# Mutating an antibody against a Pantoea nucleoside phosphorylase

The surface this antibody covers on its target, pyrimidine/purine nucleoside phosphorylase from Pantoea, is a patch of strands and adjoining loops where hydrophobic side chains mix with charged ones. All structures here are modeled, so read every effect on binding as a prediction, not a measurement.

Target sequence: MSDTLTFDRTYIFFDGRVVLRDFYQDDIKLTMGYMAKGEFKWLADKTERFTIVSGLANFIFDGKIIPAEPGSIITVPEGKTFTVHVSEPIDYRCYYG

Starting antibody Fv: VH: QVQLQQWGAGLLKPSETLSLTCAVYGVSISDNWWYWIRQPPGKGLEWIGEIMHGQPANYNPSLKSRVTISVDTSKNQFSLKLSSVTAADTAVYYCARLRPVNTPTPFGALDIWGQGTMVTVSS VL: DIQMTQSPSSLSASVGDRVTITCRASQSVIYFLNWYQQKPGKAPKLLIYATSYLQSGVPSRFSGSGSGTDFTLTISSLQPEDFATYYCQQEFYEPWTFGQGTKLEIK

Numbering is sequential along each chain. Initially, the heavy chain covers target F14 and the strand around K41, while the light chain covers the stretch from I60 to I65 and reaches T81. Each step mutates the current lead, the best design so far, and is compared with it.

## Step 1: heavy V to G at position 101

This CDR-H3 mutation is a predicted gain for binding. Heavy V101 rests against target E39, whereas glycine only grazes E39 and R17. Reduced contact does not itself explain a gain, but the loop may settle more easily without a branched side chain. The variant becomes the current lead.

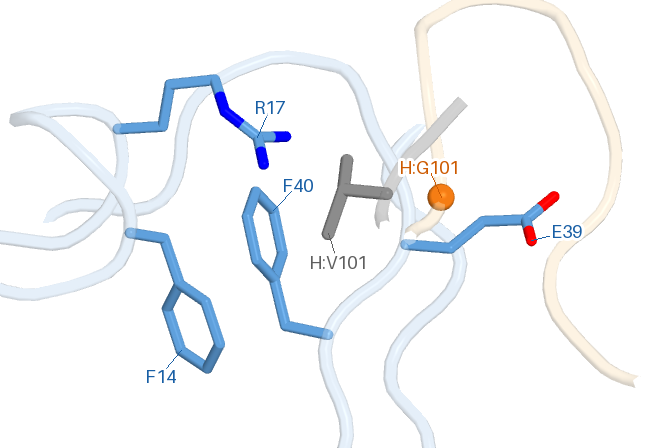
Heavy V to G at position 101 near target R17 and E39, with the old side chain gray, the new one orange and target residues blue. Dashes in these pictures mark polar contacts in a single prediction; the text follows the consensus of the predictions, so the two can differ.

## Step 2: heavy G to R at position 54 and F to G at position 107

With these two mutations, affinity will probably increase. In CDR-H2, where glycine makes no lasting contact, R54 hydrogen-bonds to the backbone of target I12 and lies against F13. Arginine suits both roles, having a polar tip on a long hydrocarbon stem.

In CDR-H3, G107 gives up the ring's contacts with target E39, K41 and T83 but keeps the backbone hydrogen bond to E39. Heavy M52 also gains contact with target F13. Neither mutation can take sole credit, and both carry forward.

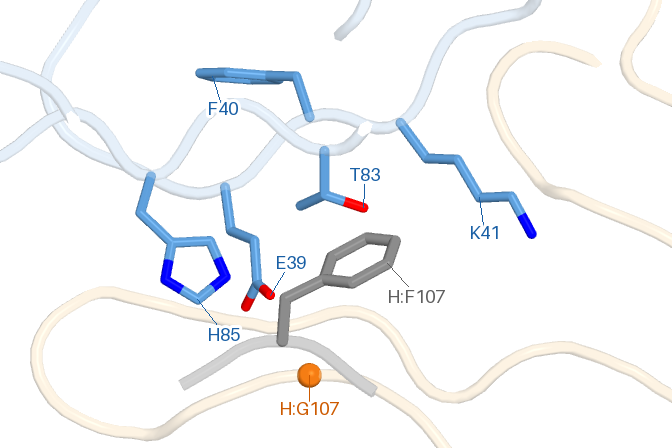
Heavy F to G at position 107 beside target E39, K41 and T83.

## Step 3: heavy P to D at position 104

With aspartate at this CDR-H3 position, the modeled complex holds about as well as before. Neither residue makes lasting contact with the target, which may be why the added charge matters little. The current lead is unchanged.

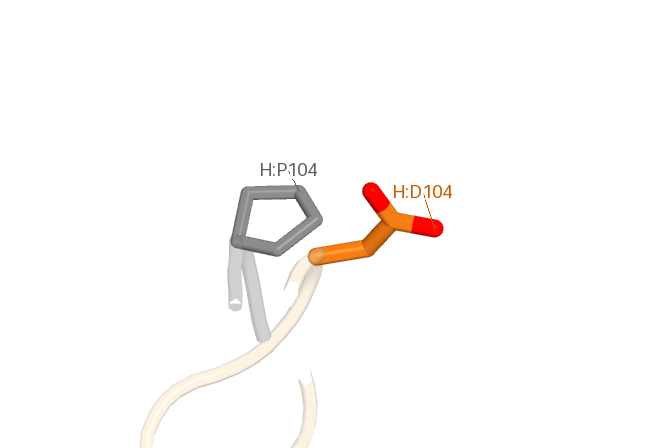
Heavy P to D at position 104, with no target residue close enough to draw.

## Step 4: light Y to F at position 93

This CDR-L3 mutation seems not to matter for predicted binding. Removing the hydroxyl loses contact with target D62, while the ring stays against G63. The hydroxyl appears dispensable, but the current lead keeps tyrosine.

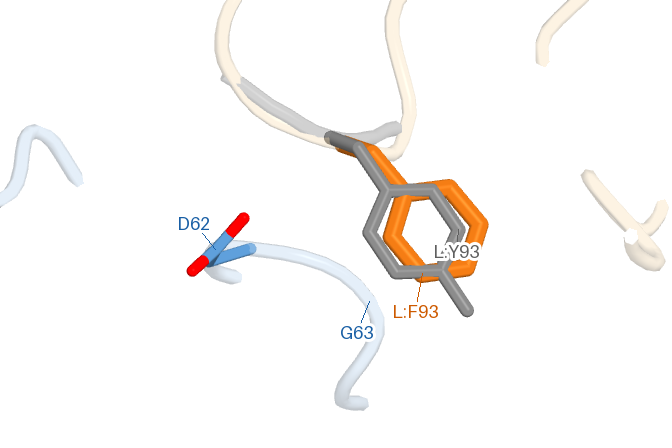
Light Y to F at position 93 beside target D62 and G63.

## Step 5: heavy G to I at position 101

Isoleucine here is a predicted loss for binding. It restores close contact with target E39, but neighboring heavy T103 loses its contact with K37. As with the original valine, a branched hydrophobic group beside glutamate may hinder the seating of CDR-H3. Glycine stays.

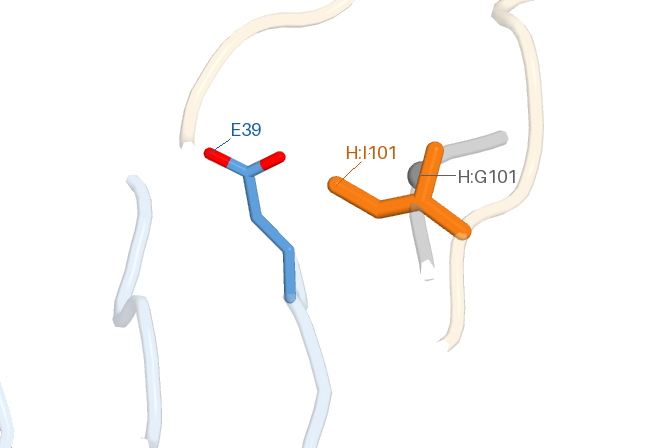
Heavy G to I at position 101 beside target E39.

## Step 6: heavy D to Y at position 31, N to G at position 58 and T to L at position 103

With these mutations, affinity will probably fall sharply. In the current lead, D31 in CDR-H1 touches target F13 and F14 and hydrogen-bonds to the F14 backbone. Heavy N58 in CDR-H2 meets target L43 and T81, and T103 in CDR-H3 meets K37. The variant has no reliably modeled placement, so its contacts cannot identify a culprit. It is set aside.

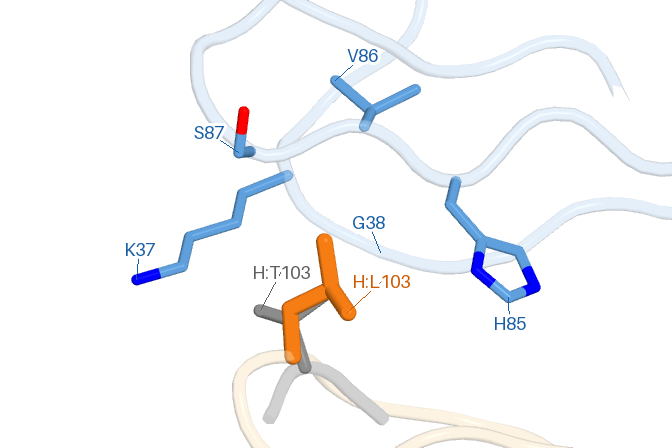
Heavy T to L at position 103 near target K37, G38 and H85.

## Step 7: heavy M to D at position 52 and light E to Q at position 94

Owing to this pair, the modeled complex weakens greatly. Light Q94 in CDR-L3 preserves the hydrogen bonds to target D62 and T81. In CDR-H2, however, heavy D52 loses methionine's contacts with target F13 and W42, and heavy D31 lets go of F13 and F14. A short, charged side chain is a poor partner for aromatic rings, making position 52 the likelier cause, though it is not tested alone. Neither mutation is kept.

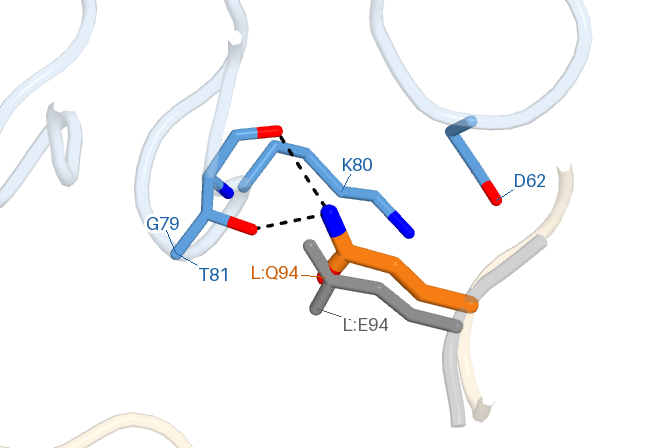
Light E to Q at position 94 near target D62 and T81.

## Step 8: heavy Q to V at position 55

This CDR-H2 mutation seems to hurt predicted binding. Glutamine lies against target W42 and hydrogen-bonds to the L43 backbone. Valine touches both residues, but its side chain cannot form that bond, and heavy M52 loses contact with target F13. Hydrophobic contact apparently fails to replace the polar anchor, so glutamine stays.

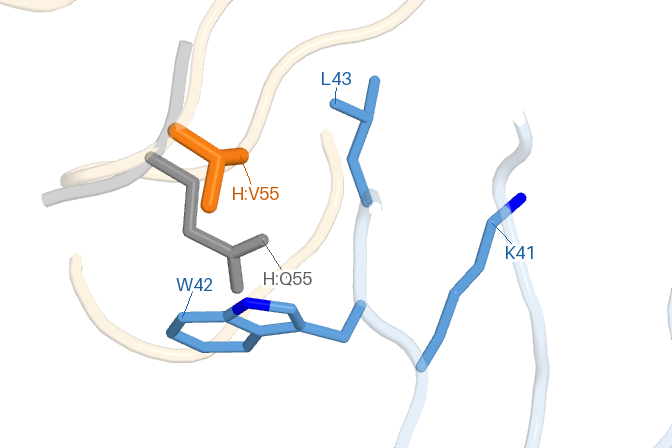
Heavy Q to V at position 55 beside target W42 and L43.

## Step 9: light Y to V at position 93 and E to D at position 94

These CDR-L3 mutations are a predicted loss for binding. V93 only brushes target G63, where tyrosine rests against D62 and G63. The shorter D94 still hydrogen-bonds to target T81 but loses the bonds to its backbone and to D62. Light F92 also loses its backbone bond with target G63 and its contact with I65. Shrinking both neighbors may loosen the loop, and the pair is dropped.

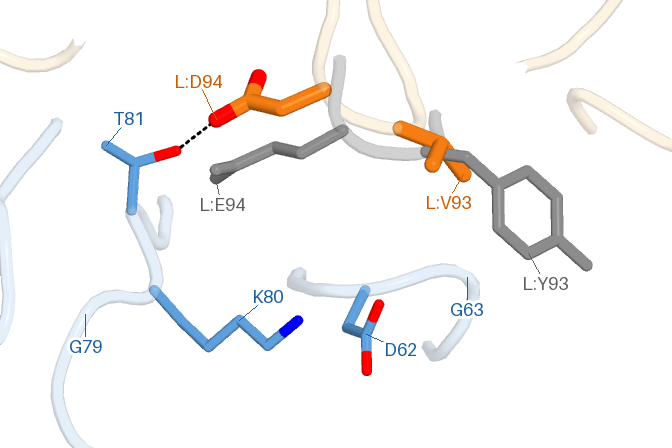
Light Y to V at position 93 and E to D at position 94 near target D62, G63 and T81.

## Step 10: heavy L to Q at position 98 and G to H at position 101, light F to W at position 92

With this combination, affinity will probably decrease greatly. In CDR-H3, Q98 only grazes target K41, as leucine does. Heavy H101 adds hydrogen bonds to target E39, but heavy T103 again loses K37. In CDR-L3, W92 retains contact with target G63, K64 and I65 but loses I60, and light E94 loses its bond to D62. The larger residues may displace their loops, though the blame cannot be divided. None is kept.

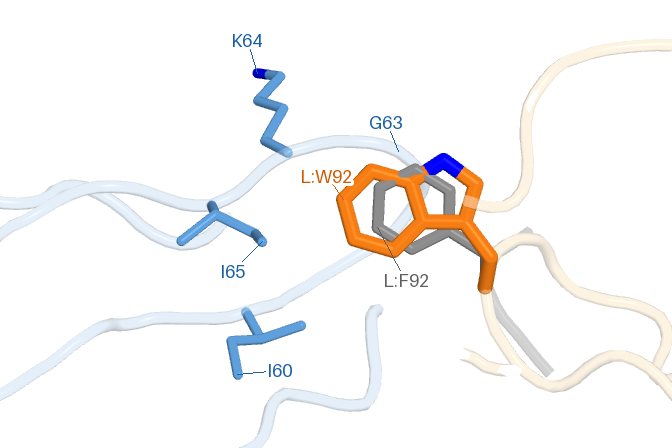
Light F to W at position 92 beside target I60, G63, K64 and I65.

## Step 11: heavy R to A at position 54, P to E at position 56 and T to H at position 103

Owing to these mutations, the modeled complex becomes far weaker. Alanine lacks the reach of R54 toward target I12 and F13. Glutamate replaces a CDR-H2 proline lying against target L43 and D45, where it could meet a like charge, and histidine enlarges the residue beside target K37. These explanations remain guesses because the variant cannot be placed with confidence. The current lead stands.

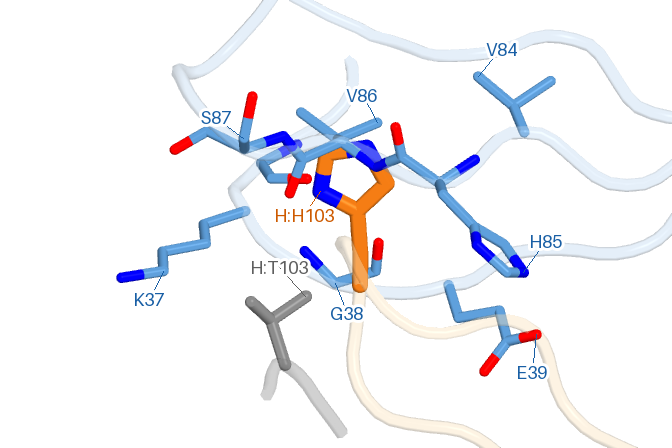
Heavy T to H at position 103, laid onto the earlier design's pose, near target K37, E39 and H85.

## Step 12: heavy P to G at position 56 and P to D at position 104, light Y to F at position 31

This combination seems to help predicted binding. Heavy G56 gives up proline's contact with target D45 and only skims L43, while heavy W33 in CDR-H1 now reaches L43. Heavy 104 and light 31, in CDR-L1, make no lasting target contact before or after.

Glycine may let the heavy loops settle differently, and D104 alone is neutral in step 3, but nothing isolates the cause. All three mutations enter the current lead.

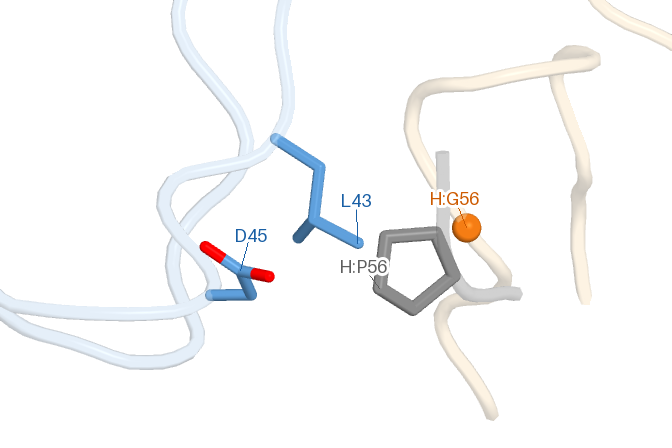
Heavy P to G at position 56 near target L43 and D45.

## Step 13: heavy D to G at position 31, N to D at position 58 and G to S at position 101

Together these are a large predicted loss for binding. Heavy D58 adds target L43 to its T81 contact, and S101 moves against E39. But G31 loses the hydrogen bond to target F14 and the contact with F13, while heavy M52 and R54 also leave F13 and R54 releases I12. This suggests that D31 helps support a shared patch, although the other mutations may contribute. The variant is dropped.

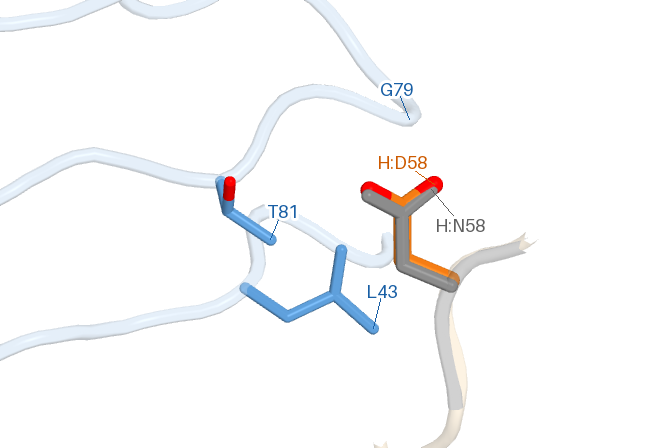
Heavy N to D at position 58 near target L43 and T81.

## Step 14: light F to N at position 92

With asparagine here, affinity will probably drop steeply. Phenylalanine spans target I60, G63, K64 and I65, and its backbone hydrogen-bonds to G63. Asparagine merely brushes D62 and G63. Light F32 also loses target I65, and heavy R54 loses its bond to I12. A small polar amide seems unable to cover the two isoleucines as the ring does. F92 stays.

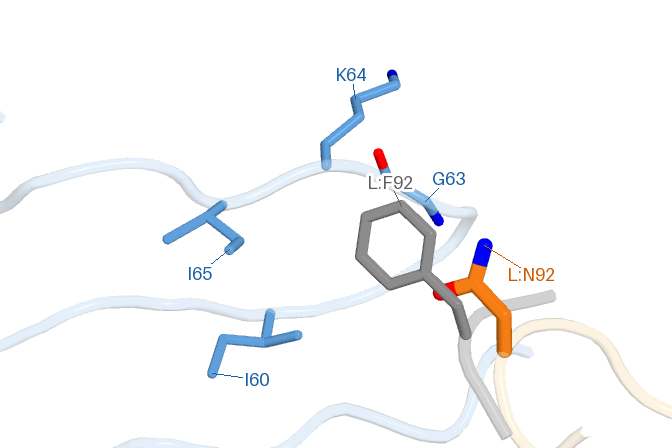
Light F to N at position 92 beside target I60, G63, K64 and I65.

## Step 15: heavy G to F at position 56, light F to L at position 92 and Y to F at position 93

Owing to these mutations, the modeled complex weakens markedly. Heavy F56 makes fuller contact with target L43, and light F93 stays against G63. Light L92 retains only contact with G63, without the backbone bond. Light E94 gains a salt bridge to target K41, while heavy R54 loses its bond to I12. Hydrophobicity alone may be insufficient at position 92, though F56 could also be costly. None carries forward.

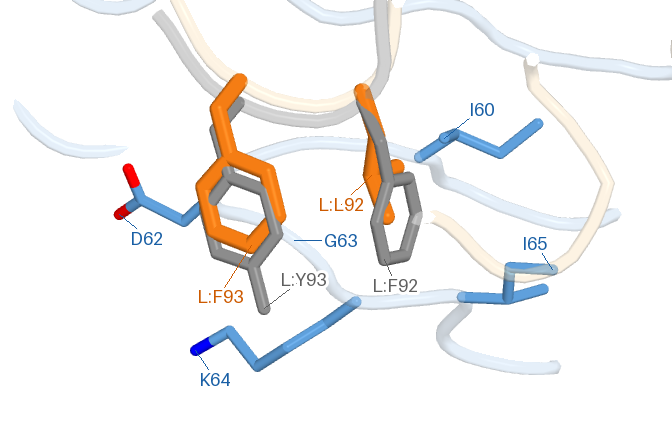
Light F to L at position 92 and Y to F at position 93 near target I60, G63 and I65.

## Step 16: heavy R to V at position 54 and Q to L at position 55

This CDR-H2 pair seems to hurt predicted binding badly. Neither new side chain can supply the hydrogen bonds to the backbones of target I12 and L43. The antibody adopts a different pose, with V54 against target G63 and I65 and L55 against I60. The polar originals may therefore help set its orientation, and both stay.

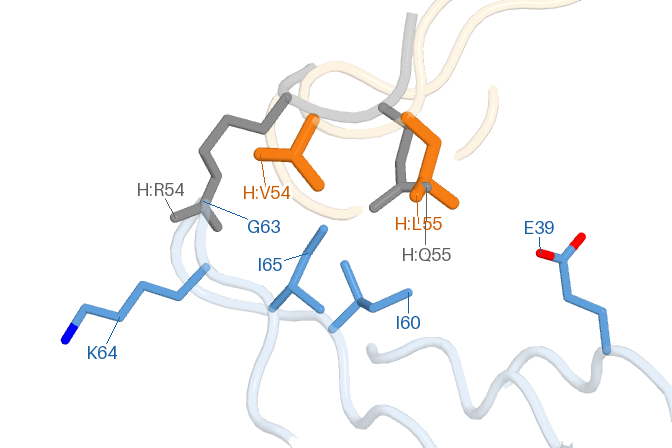
Heavy R to V at position 54 and Q to L at position 55 near target I60, G63 and I65, with the old binder laid onto the new pose.

## Step 17: heavy P to L at position 100 and G to E at position 108, light E to D at position 94

This combination is predicted to be roughly binding-neutral. Two previously uninvolved CDR-H3 positions engage: L100 touches target E39 and K41, and E108 forms a salt bridge with K41 and a hydrogen bond to T83. However, light D94 trades its bond to target T81 for a backbone bond to D62, bringing like charges close, and heavy D31 loses its bond to F14. Gains and losses may cancel. The current lead is unchanged.

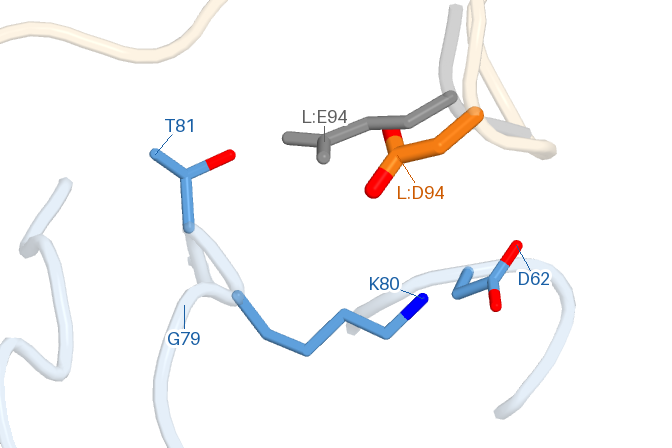
Light E to D at position 94 near target D62 and T81.

## The resulting design

The best design comes from step 12 and is predicted to bind far better than the start, with a confidently modeled interface. It carries heavy R54, G56, G101, D104 and G107, plus light F31.

Final antibody Fv: VH: QVQLQQWGAGLLKPSETLSLTCAVYGVSISDNWWYWIRQPPGKGLEWIGEIMHRQGANYNPSLKSRVTISVDTSKNQFSLKLSSVTAADTAVYYCARLRPGNTDTPGGALDIWGQGTMVTVSS VL: DIQMTQSPSSLSASVGDRVTITCRASQSVIFFLNWYQQKPGKAPKLLIYATSYLQSGVPSRFSGSGSGTDFTLTISSLQPEDFATYYCQQEFYEPWTFGQGTKLEIK

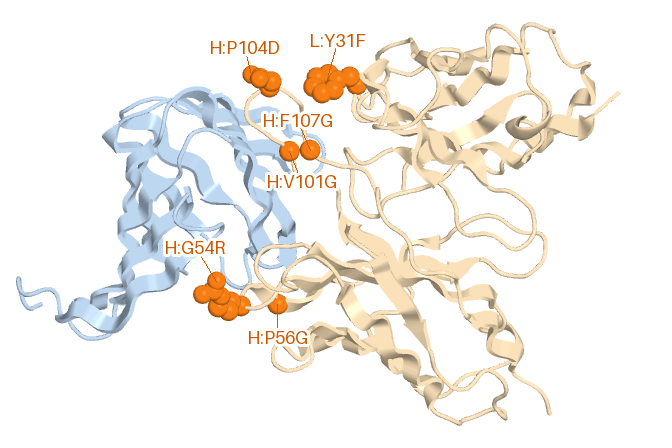
The whole final complex, with the target pale blue, the binder pale orange and side chains that differ from the start as orange spheres.

## What this target wants from a binder

The predictions favor phenylalanine at light 92, covering target I60 and I65 alongside light F32 and bonding through its backbone to G63. Either tyrosine or phenylalanine serves at light 93, and light E94 provides a polar link to target T81.

On the heavy chain, they favor long polar side chains that reach the target's backbone: Q55 to L43 and R54 to I12. Heavy D31 and M52 complete the patch around target F13 and F14, although the evidence for positions 31, 52 and 54 comes from combined mutations. Heavy W33, Y35 and E50 hold target K41 through hydrogen bonds and a salt bridge, but are never varied.

Glycine is favored at heavy 101, near target E39, and fits at heavy 56 and 107. The models argue against branched side chains at heavy 101, hydrophobic replacements at heavy 55, a small polar residue at light 92 and, less certainly, a negative charge at heavy 52. Added contacts are no guarantee of better predicted binding, especially when these anchors slip.